# Fitting a minibinder to an ArsR/SmtB family transcription factor

Let's begin with a tryptophan. It sat in a helix of our target, an ArsR/SmtB family transcription factor from an unclassified Ligilactobacillus, offering both a broad ring to pack against and an NH for hydrogen bonding.

Here is the target: MAKKKDYGEILPAFHREEKVLKALANRKRQYILTLLCHHRQGMTVGALTKQLGITQPAVSHHLQILRNAQLVTYRRKGLESEYYLTWDVPLRTLISDLQKVGRTK

And here is the starting 72-residue minibinder: SDVMRLVKAFIRLLELFLEIDKTGGDEEVVARYERLFEESRKFAKRLMKRDDLSDEEREILNILWDFFGPNQ

The two are predicted to dock like this:
Amino acid sequence: MAKKKDYGEILPAFHREEKVLKALANRKRQYILTLLCHHRQGMTVGALTKQLGITQPAVSHHLQILRNAQLVTYRRKGLESEYYLTWDVPLRTLISDLQKVGRTK
Amino acid sequence: SDVMRLVKAFIRLLELFLEIDKTGGDEEVVARYERLFEESRKFAKRLMKRDDLSDEEREILNILWDFFGPNQ
């Protein structure tokens, strides 16, 4: 049985990581993640809306997608929620899955 | 192969994401991310136009184009 190191294992990894990949597959969501890197204490939906220049419901929808992929979560602060990054584990897992195909074996 | 080059670029972009996080959004790291992203997006766009890719190569490219391509 011949293994195709370059392709035969990459597709299964992409399928295993589909939720994270789909969450990352949007320029606005990538920008949200970058903003949260600059504001590690967290940002409210209102603050993110001001920076993104799209509607607040659209920002909330993006945040739900990111949260469902475990890339962000929130904490309550008064009457508002502050969103912050939790992506270290899911992002490192994705990287590790993809790298096993080309580098280590 | 050209599709594997794109996969490797994608992995590097993910590593730069983590570096942006670790450095609190350092301007130089963000700039390296944006340069590599745009270079990779242009490369992916050229690959999307090819019709000589294998089925596996096409599927990988389509997944990566969701990341690199214009927003839906």
């Amino acid at each position: 049985m011949a293994k195709k190191k370059d392709y035969g294992e990459i597709l299964p990894a992409f399928h295993r990581e589909e939720k994270v990949l789909k969450a990352l597959a949007n320029r606005k969501r990538q920008y949200i993640l970058t903003l949260l890197c600059h504001h590690r204490q967290g940002m409210t939906v209102g603050a993110l809306t001001k920076q993104l220049g799209i509607t607040q419901p659209a920002v909330s929808h993006h945040l739900q997608i990111l949260r469902n992929a475990q890339l962000v979560t929130y904490r309550r602060k008064g009457l508002e929620s502050e969103y912050y990054l939790t992506w270290d584990v899911p992002l490192r897992t994705l990287i590790s899955d993809l790298q096993k195909v080309g580098r280590t074996k | 192969s050209d599709v594997m080059r794109l996969v490797k670029a994608f992995i590097r972009l993910l590593e730069l994401f983590l570096e942006i996080d670790k450095t609190g959004g350092d301007e130089e790291v963000v700039a390296r991310y944006e340069r590599l992203f745009e270079e990779s997006r242009k490369f992916a766009k050229r690959l999307m136009k090819r019709d000589d890719l294998s089925d596996e190569e096409r599927e990988i490219l389509n997944i990566l184009w969701d990341f690199f391509g214009p927003n839906q």

That tryptophan was W87. The binder's first helix ran past it and along target L91, L94, I95 and L98, while its third helix met target Y7, L11 and F14. Every structure and binding effect here was inferred by computation, not observed. Each round made substitutions in the baseline, the best binder so far, and was judged against it.

## 1. F37M

With F37M, in the binder's second helix, predicted binding was unchanged. The phenylalanine had rested against target R27, whereas methionine only grazed Q30. Binder E34 also lost its salt bridge to R27, so that arginine seemed a dispensable partner.

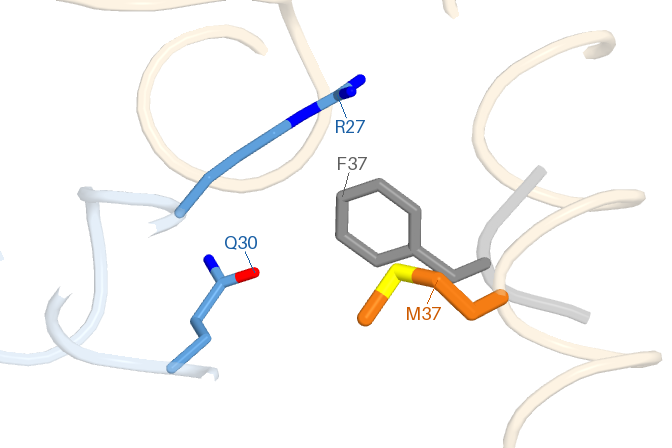
F37M near target R27 and Q30, with the old side chain gray, the new one orange and target residues blue. Here and below, any dashes link polar atoms that lie close in one sampled model; a bond that most other predictions lack is treated as absent in the text.

## 2. I60R

I60R, in the third helix, was predicted to be tolerated. Isoleucine had packed against target Y7, I10 and L11; arginine lay against F14 instead, and the binder's N-terminus let go of Y7. Arginine's long hydrocarbon stem may have supplied enough replacement packing.

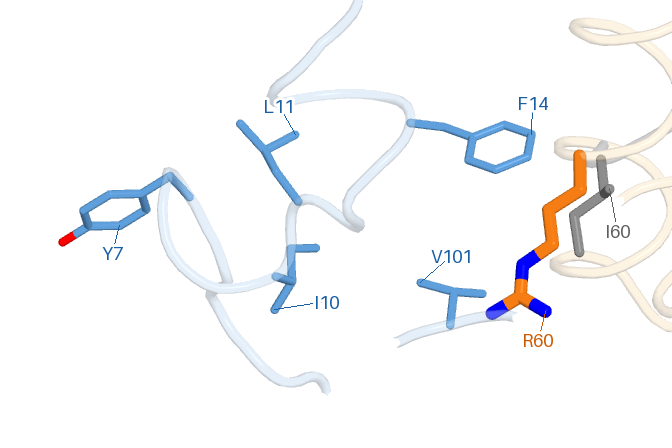
I60R with target Y7, I10, L11, F14 and V101.

## 3. D21M

D21M, in the first helix, ranked worse. The aspartate had made a hydrogen bond to target W87, plus a salt bridge and a backbone hydrogen bond to R40. Methionine packed against target L33, C37 and W87 but kept none of those bonds. Hydrophobic contact was apparently a poor substitute for them.

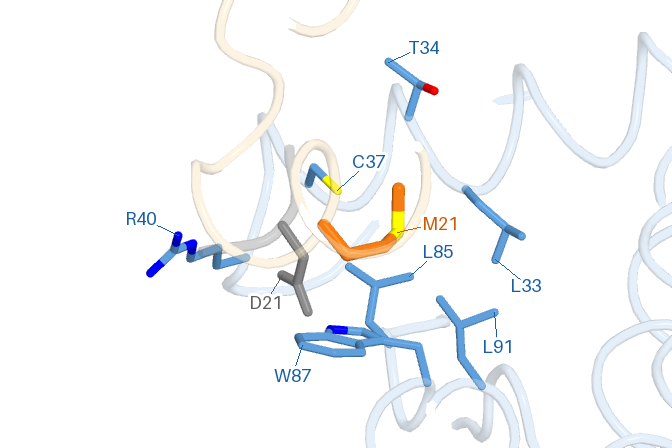
D21M with target L33, C37, R40, W87 and their neighbors.

## 4. F10R+F17D

F10R+F17D was predicted to be severely damaging. In the first helix, F10 had packed against target L21 and L98, and F17 against Q30 and W87. The variant could not be placed reliably, so its contacts were unknown. Burying charges against largely nonpolar surface is costly, which probably explained the result, though neither substitution was tested alone.

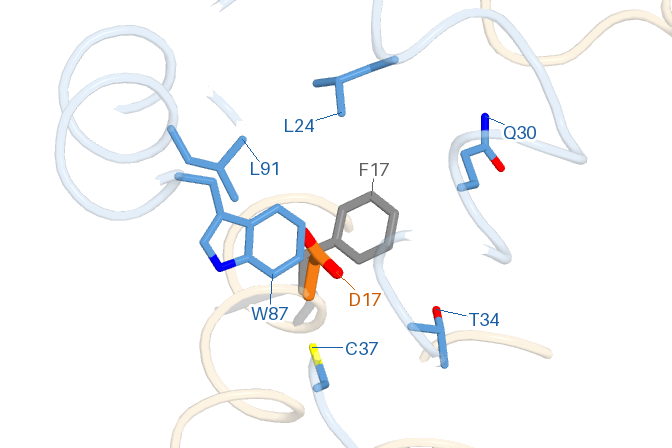
F17D, with the variant laid onto the earlier pose, near target Q30, W87 and L91.

## 5. L18A

L18A ranked about level with the baseline. This first-helix leucine had leaned on target L91 and R92, and alanine hardly reached L91. A large side chain did not appear necessary there.

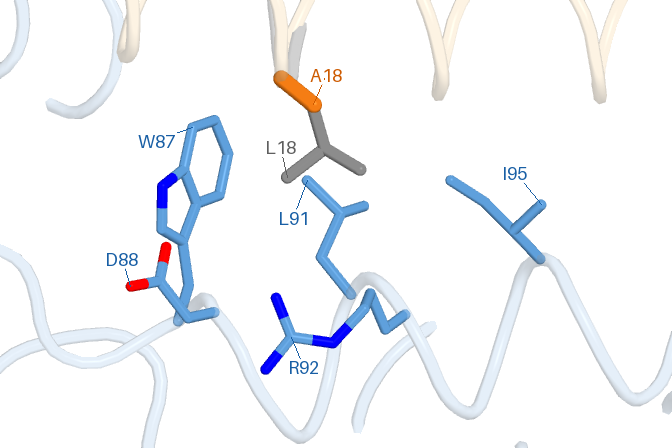
L18A with target W87, D88, L91, R92 and I95.

## 6. I11G+L18E

I11G+L18E was expected to leave affinity much as it was. Glycine gave up nearly all of the first-helix isoleucine's contact with target L98 and Q99. Meanwhile, the glutamate packed against target L91 and I95 and formed a salt bridge with R92. Either both substitutions mattered little, or a gain offset a loss.

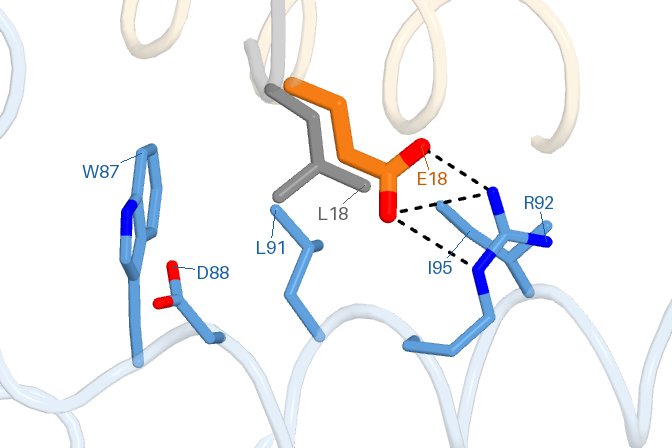
L18E with target W87, D88, L91, R92 and I95.

## 7. F10W+F67T

Predicted binding was sharply reduced by F10W+F67T. Tryptophan kept the contact with target L21 but lost L98. In the third helix, threonine met target L21 and A25, where phenylalanine had covered L24 and Q30, and nearby binder N71 came away from target N26 and R27. One ring had grown and another had gone; either could have spoiled the fit.

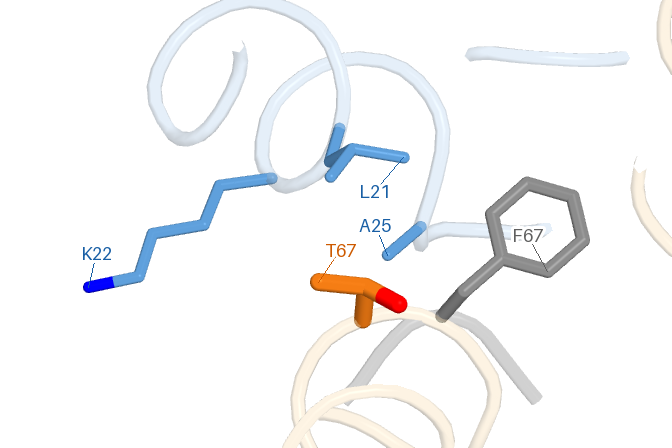
F67T, with the old binder laid onto the new pose, beside target L21, K22 and A25.

## 8. G24N

G24N, in the loop after the first helix, was predicted to be neutral. Glycine had only brushed target C37 and H38. Asparagine added a backbone hydrogen bond to H38, and both packed against and hydrogen-bonded to R40. Such bonds may earn little at an exposed edge, where water competes for them.

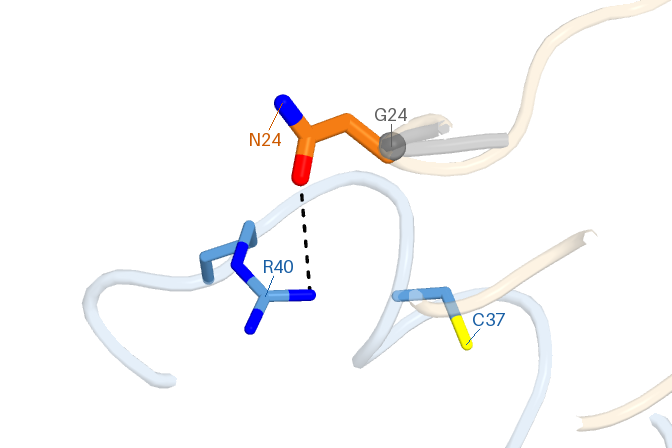
G24N with target C37 and R40.

## 9. I63M

I63M ranked better and became the baseline. Both the old and the new side chain packed against target F14 from the third helix. Elsewhere, binder V7 gained contact with F14, and binder E34 lost its salt bridge to target R27. Unbranched, flexible methionine may have let the binder settle more closely around the ring.

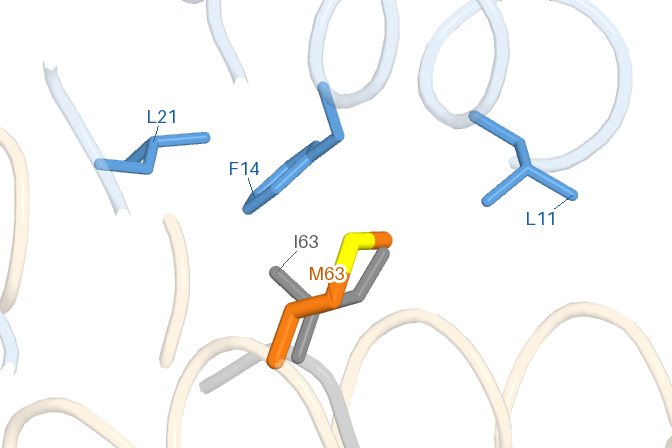
I63M with target L11, F14 and L21.

## 10. I60V+D66W

I60V+D66W, both in the third helix, was expected to reduce affinity. Valine retained target Y7, L11 and F14 but no longer reached I10. Tryptophan lay against target E18 and K22, where aspartate had merely skimmed A25 and N26. Hydrogen bonds from binder E57 to target Y7, and from the binder's F67 backbone to target Q30, disappeared. The pair left open which substitution was responsible.

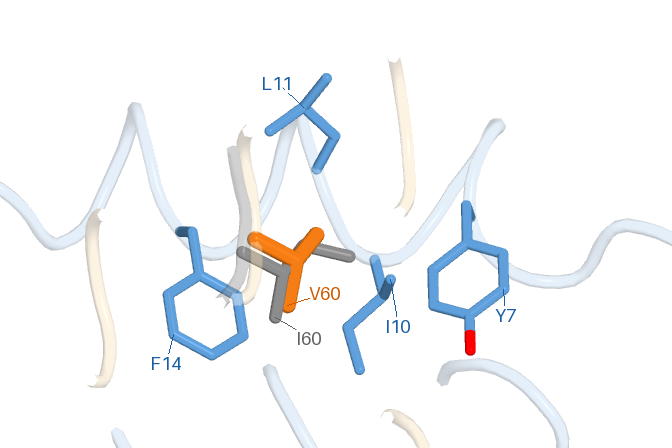
I60V with target Y7, I10, L11 and F14.

## 11. F17M+I20M

F17M+I20M was predicted to be advantageous, and both joined I63M in the baseline. These first-helix positions kept their partners, 17 against target W87 and 20 against C37, while binder D21 lost its contact with C37. Perhaps the pliable methionines fitted more comfortably, but the contacts did not explain the gain, and neither could be credited alone.

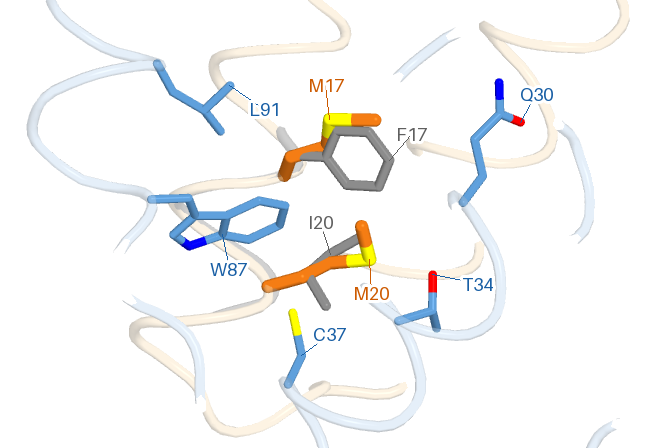
F17M+I20M with target Q30, T34, C37, W87 and L91.

## 12. S1W+L18V

S1W+L18V ranked worse. The N-terminal serine had hydrogen-bonded to target Y7, whereas tryptophan found no lasting partner. Valine kept target L91 but lost R92, and binder M20 and D21 slipped off target C37 and L85, respectively. Earlier rounds had tolerated losing the serine's bond and trimming position 18, so the cause was uncertain. An exposed tryptophan, or valine's poor fit to a helix, might have contributed.

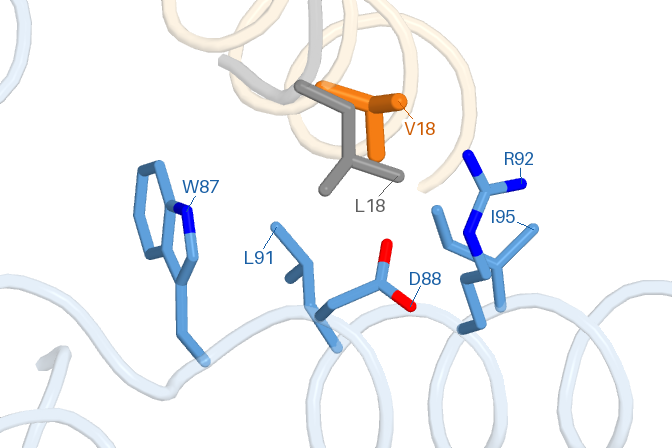
L18V with target W87, D88, L91, R92 and I95.

## 13. D21E+K22E

For D21E+K22E, predicted binding was essentially unchanged. Binder E21 lost the salt bridge and backbone hydrogen bond to target R40, but still packed against L85 and W87 and kept the hydrogen bond to W87. Next door, E22 removed a positive charge near target R92 and made a backbone hydrogen bond to R40. Set beside D21M, this suggested that bonding to W87 mattered, although E22 may have compensated for a loss.

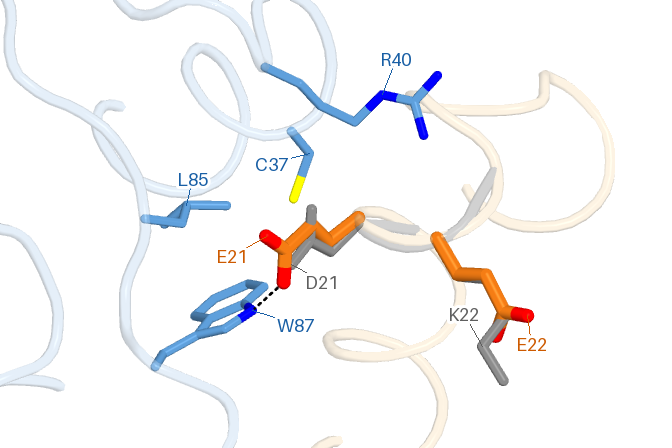
D21E+K22E with target C37, R40, L85 and W87.

## 14. E57F

E57F, in the third helix, was predicted to be tolerated. Glutamate had packed against and hydrogen-bonded to target Y7; phenylalanine made no consistent contact, and binder S1 lost its bond to Y7 too. Those hydrogen bonds seemed to contribute little.

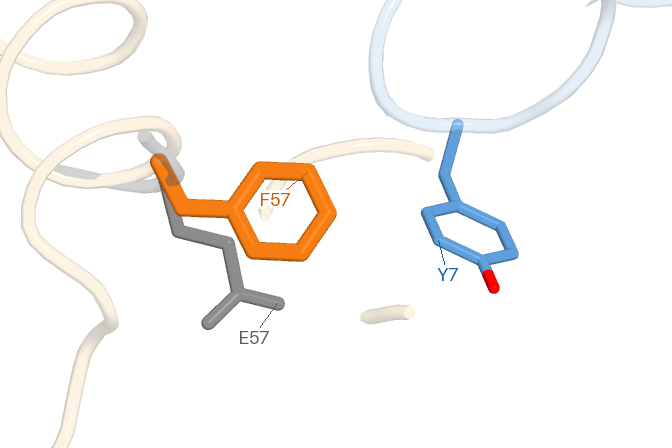
E57F with target Y7.

## 15. V30I

V30I ranked no better and no worse. In the second helix, valine had scarcely reached target H38, and the longer isoleucine packed against it. This added contact was presumably too peripheral to matter.

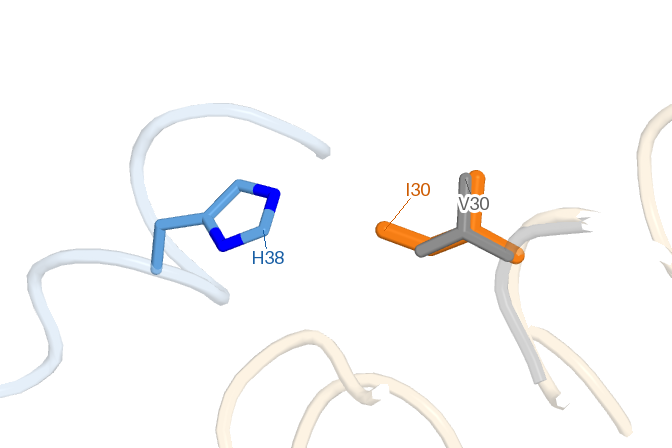
V30I with target H38.

## 16. D66Y

Predicted binding was reduced by D66Y. Like the aspartate, tyrosine only grazed target A25. Around it, binder F10 and M63 gained contact with target F14 and L21, respectively, but V7 left target F14, E56 left target Y7, and the F67 backbone lost its hydrogen bond to target Q30. That bond had also vanished in the D66W variant, suggesting that a bulky ring here disturbed the third helix's seating.

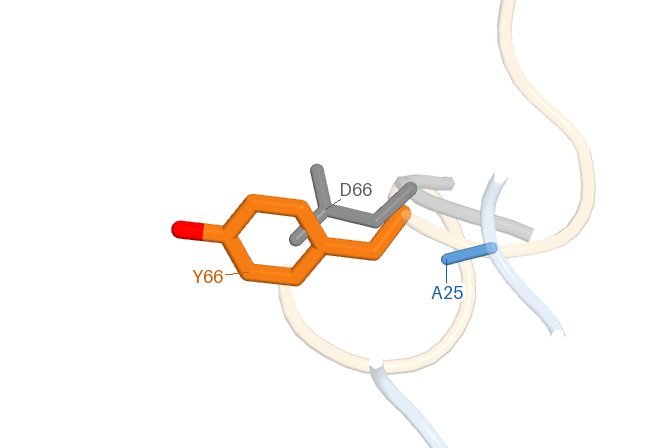
D66Y with target A25.

## What this target wants

The best design carried F17M+I20M+I63M. It ranked better than the start, and its interface was predicted with confidence.

Its sequence was: SDVMRLVKAFIRLLELMLEMDKTGGDEEVVARYERLFEESRKFAKRLMKRDDLSDEEREILNMLWDFFGPNQ

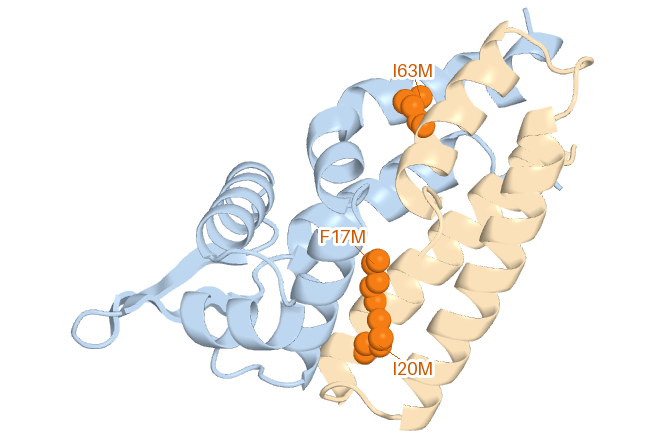
The final complex, with the target pale blue, the binder pale orange and side chains that differ from the start as orange spheres.

The predictions favored a hydrophobic interface with a polar anchor. On the binder's first helix, that meant phenylalanine at 10 against target L21, L94 and L98, and methionines at 17 and 20, supported only as a pair, against W87 and C37. Binder L14 lay against target L94 and I95 but was never varied. Position 21 favored an acidic side chain that could hydrogen-bond to W87 near R40.

On the third helix, the predictions favored methionine at 63 against target F14, and keeping phenylalanine at 67 against L24 and Q30. Positions 18, 24, 30, 37, 57 and 60 each tolerated a substitution without predicted gain.

The changes to avoid, by these predictions, were methionine at 21, a large aromatic at 66, and S1W+L18V. Most damaging were the pairs that put charges at 10 and 17 or replaced the phenylalanines at 10 and 67.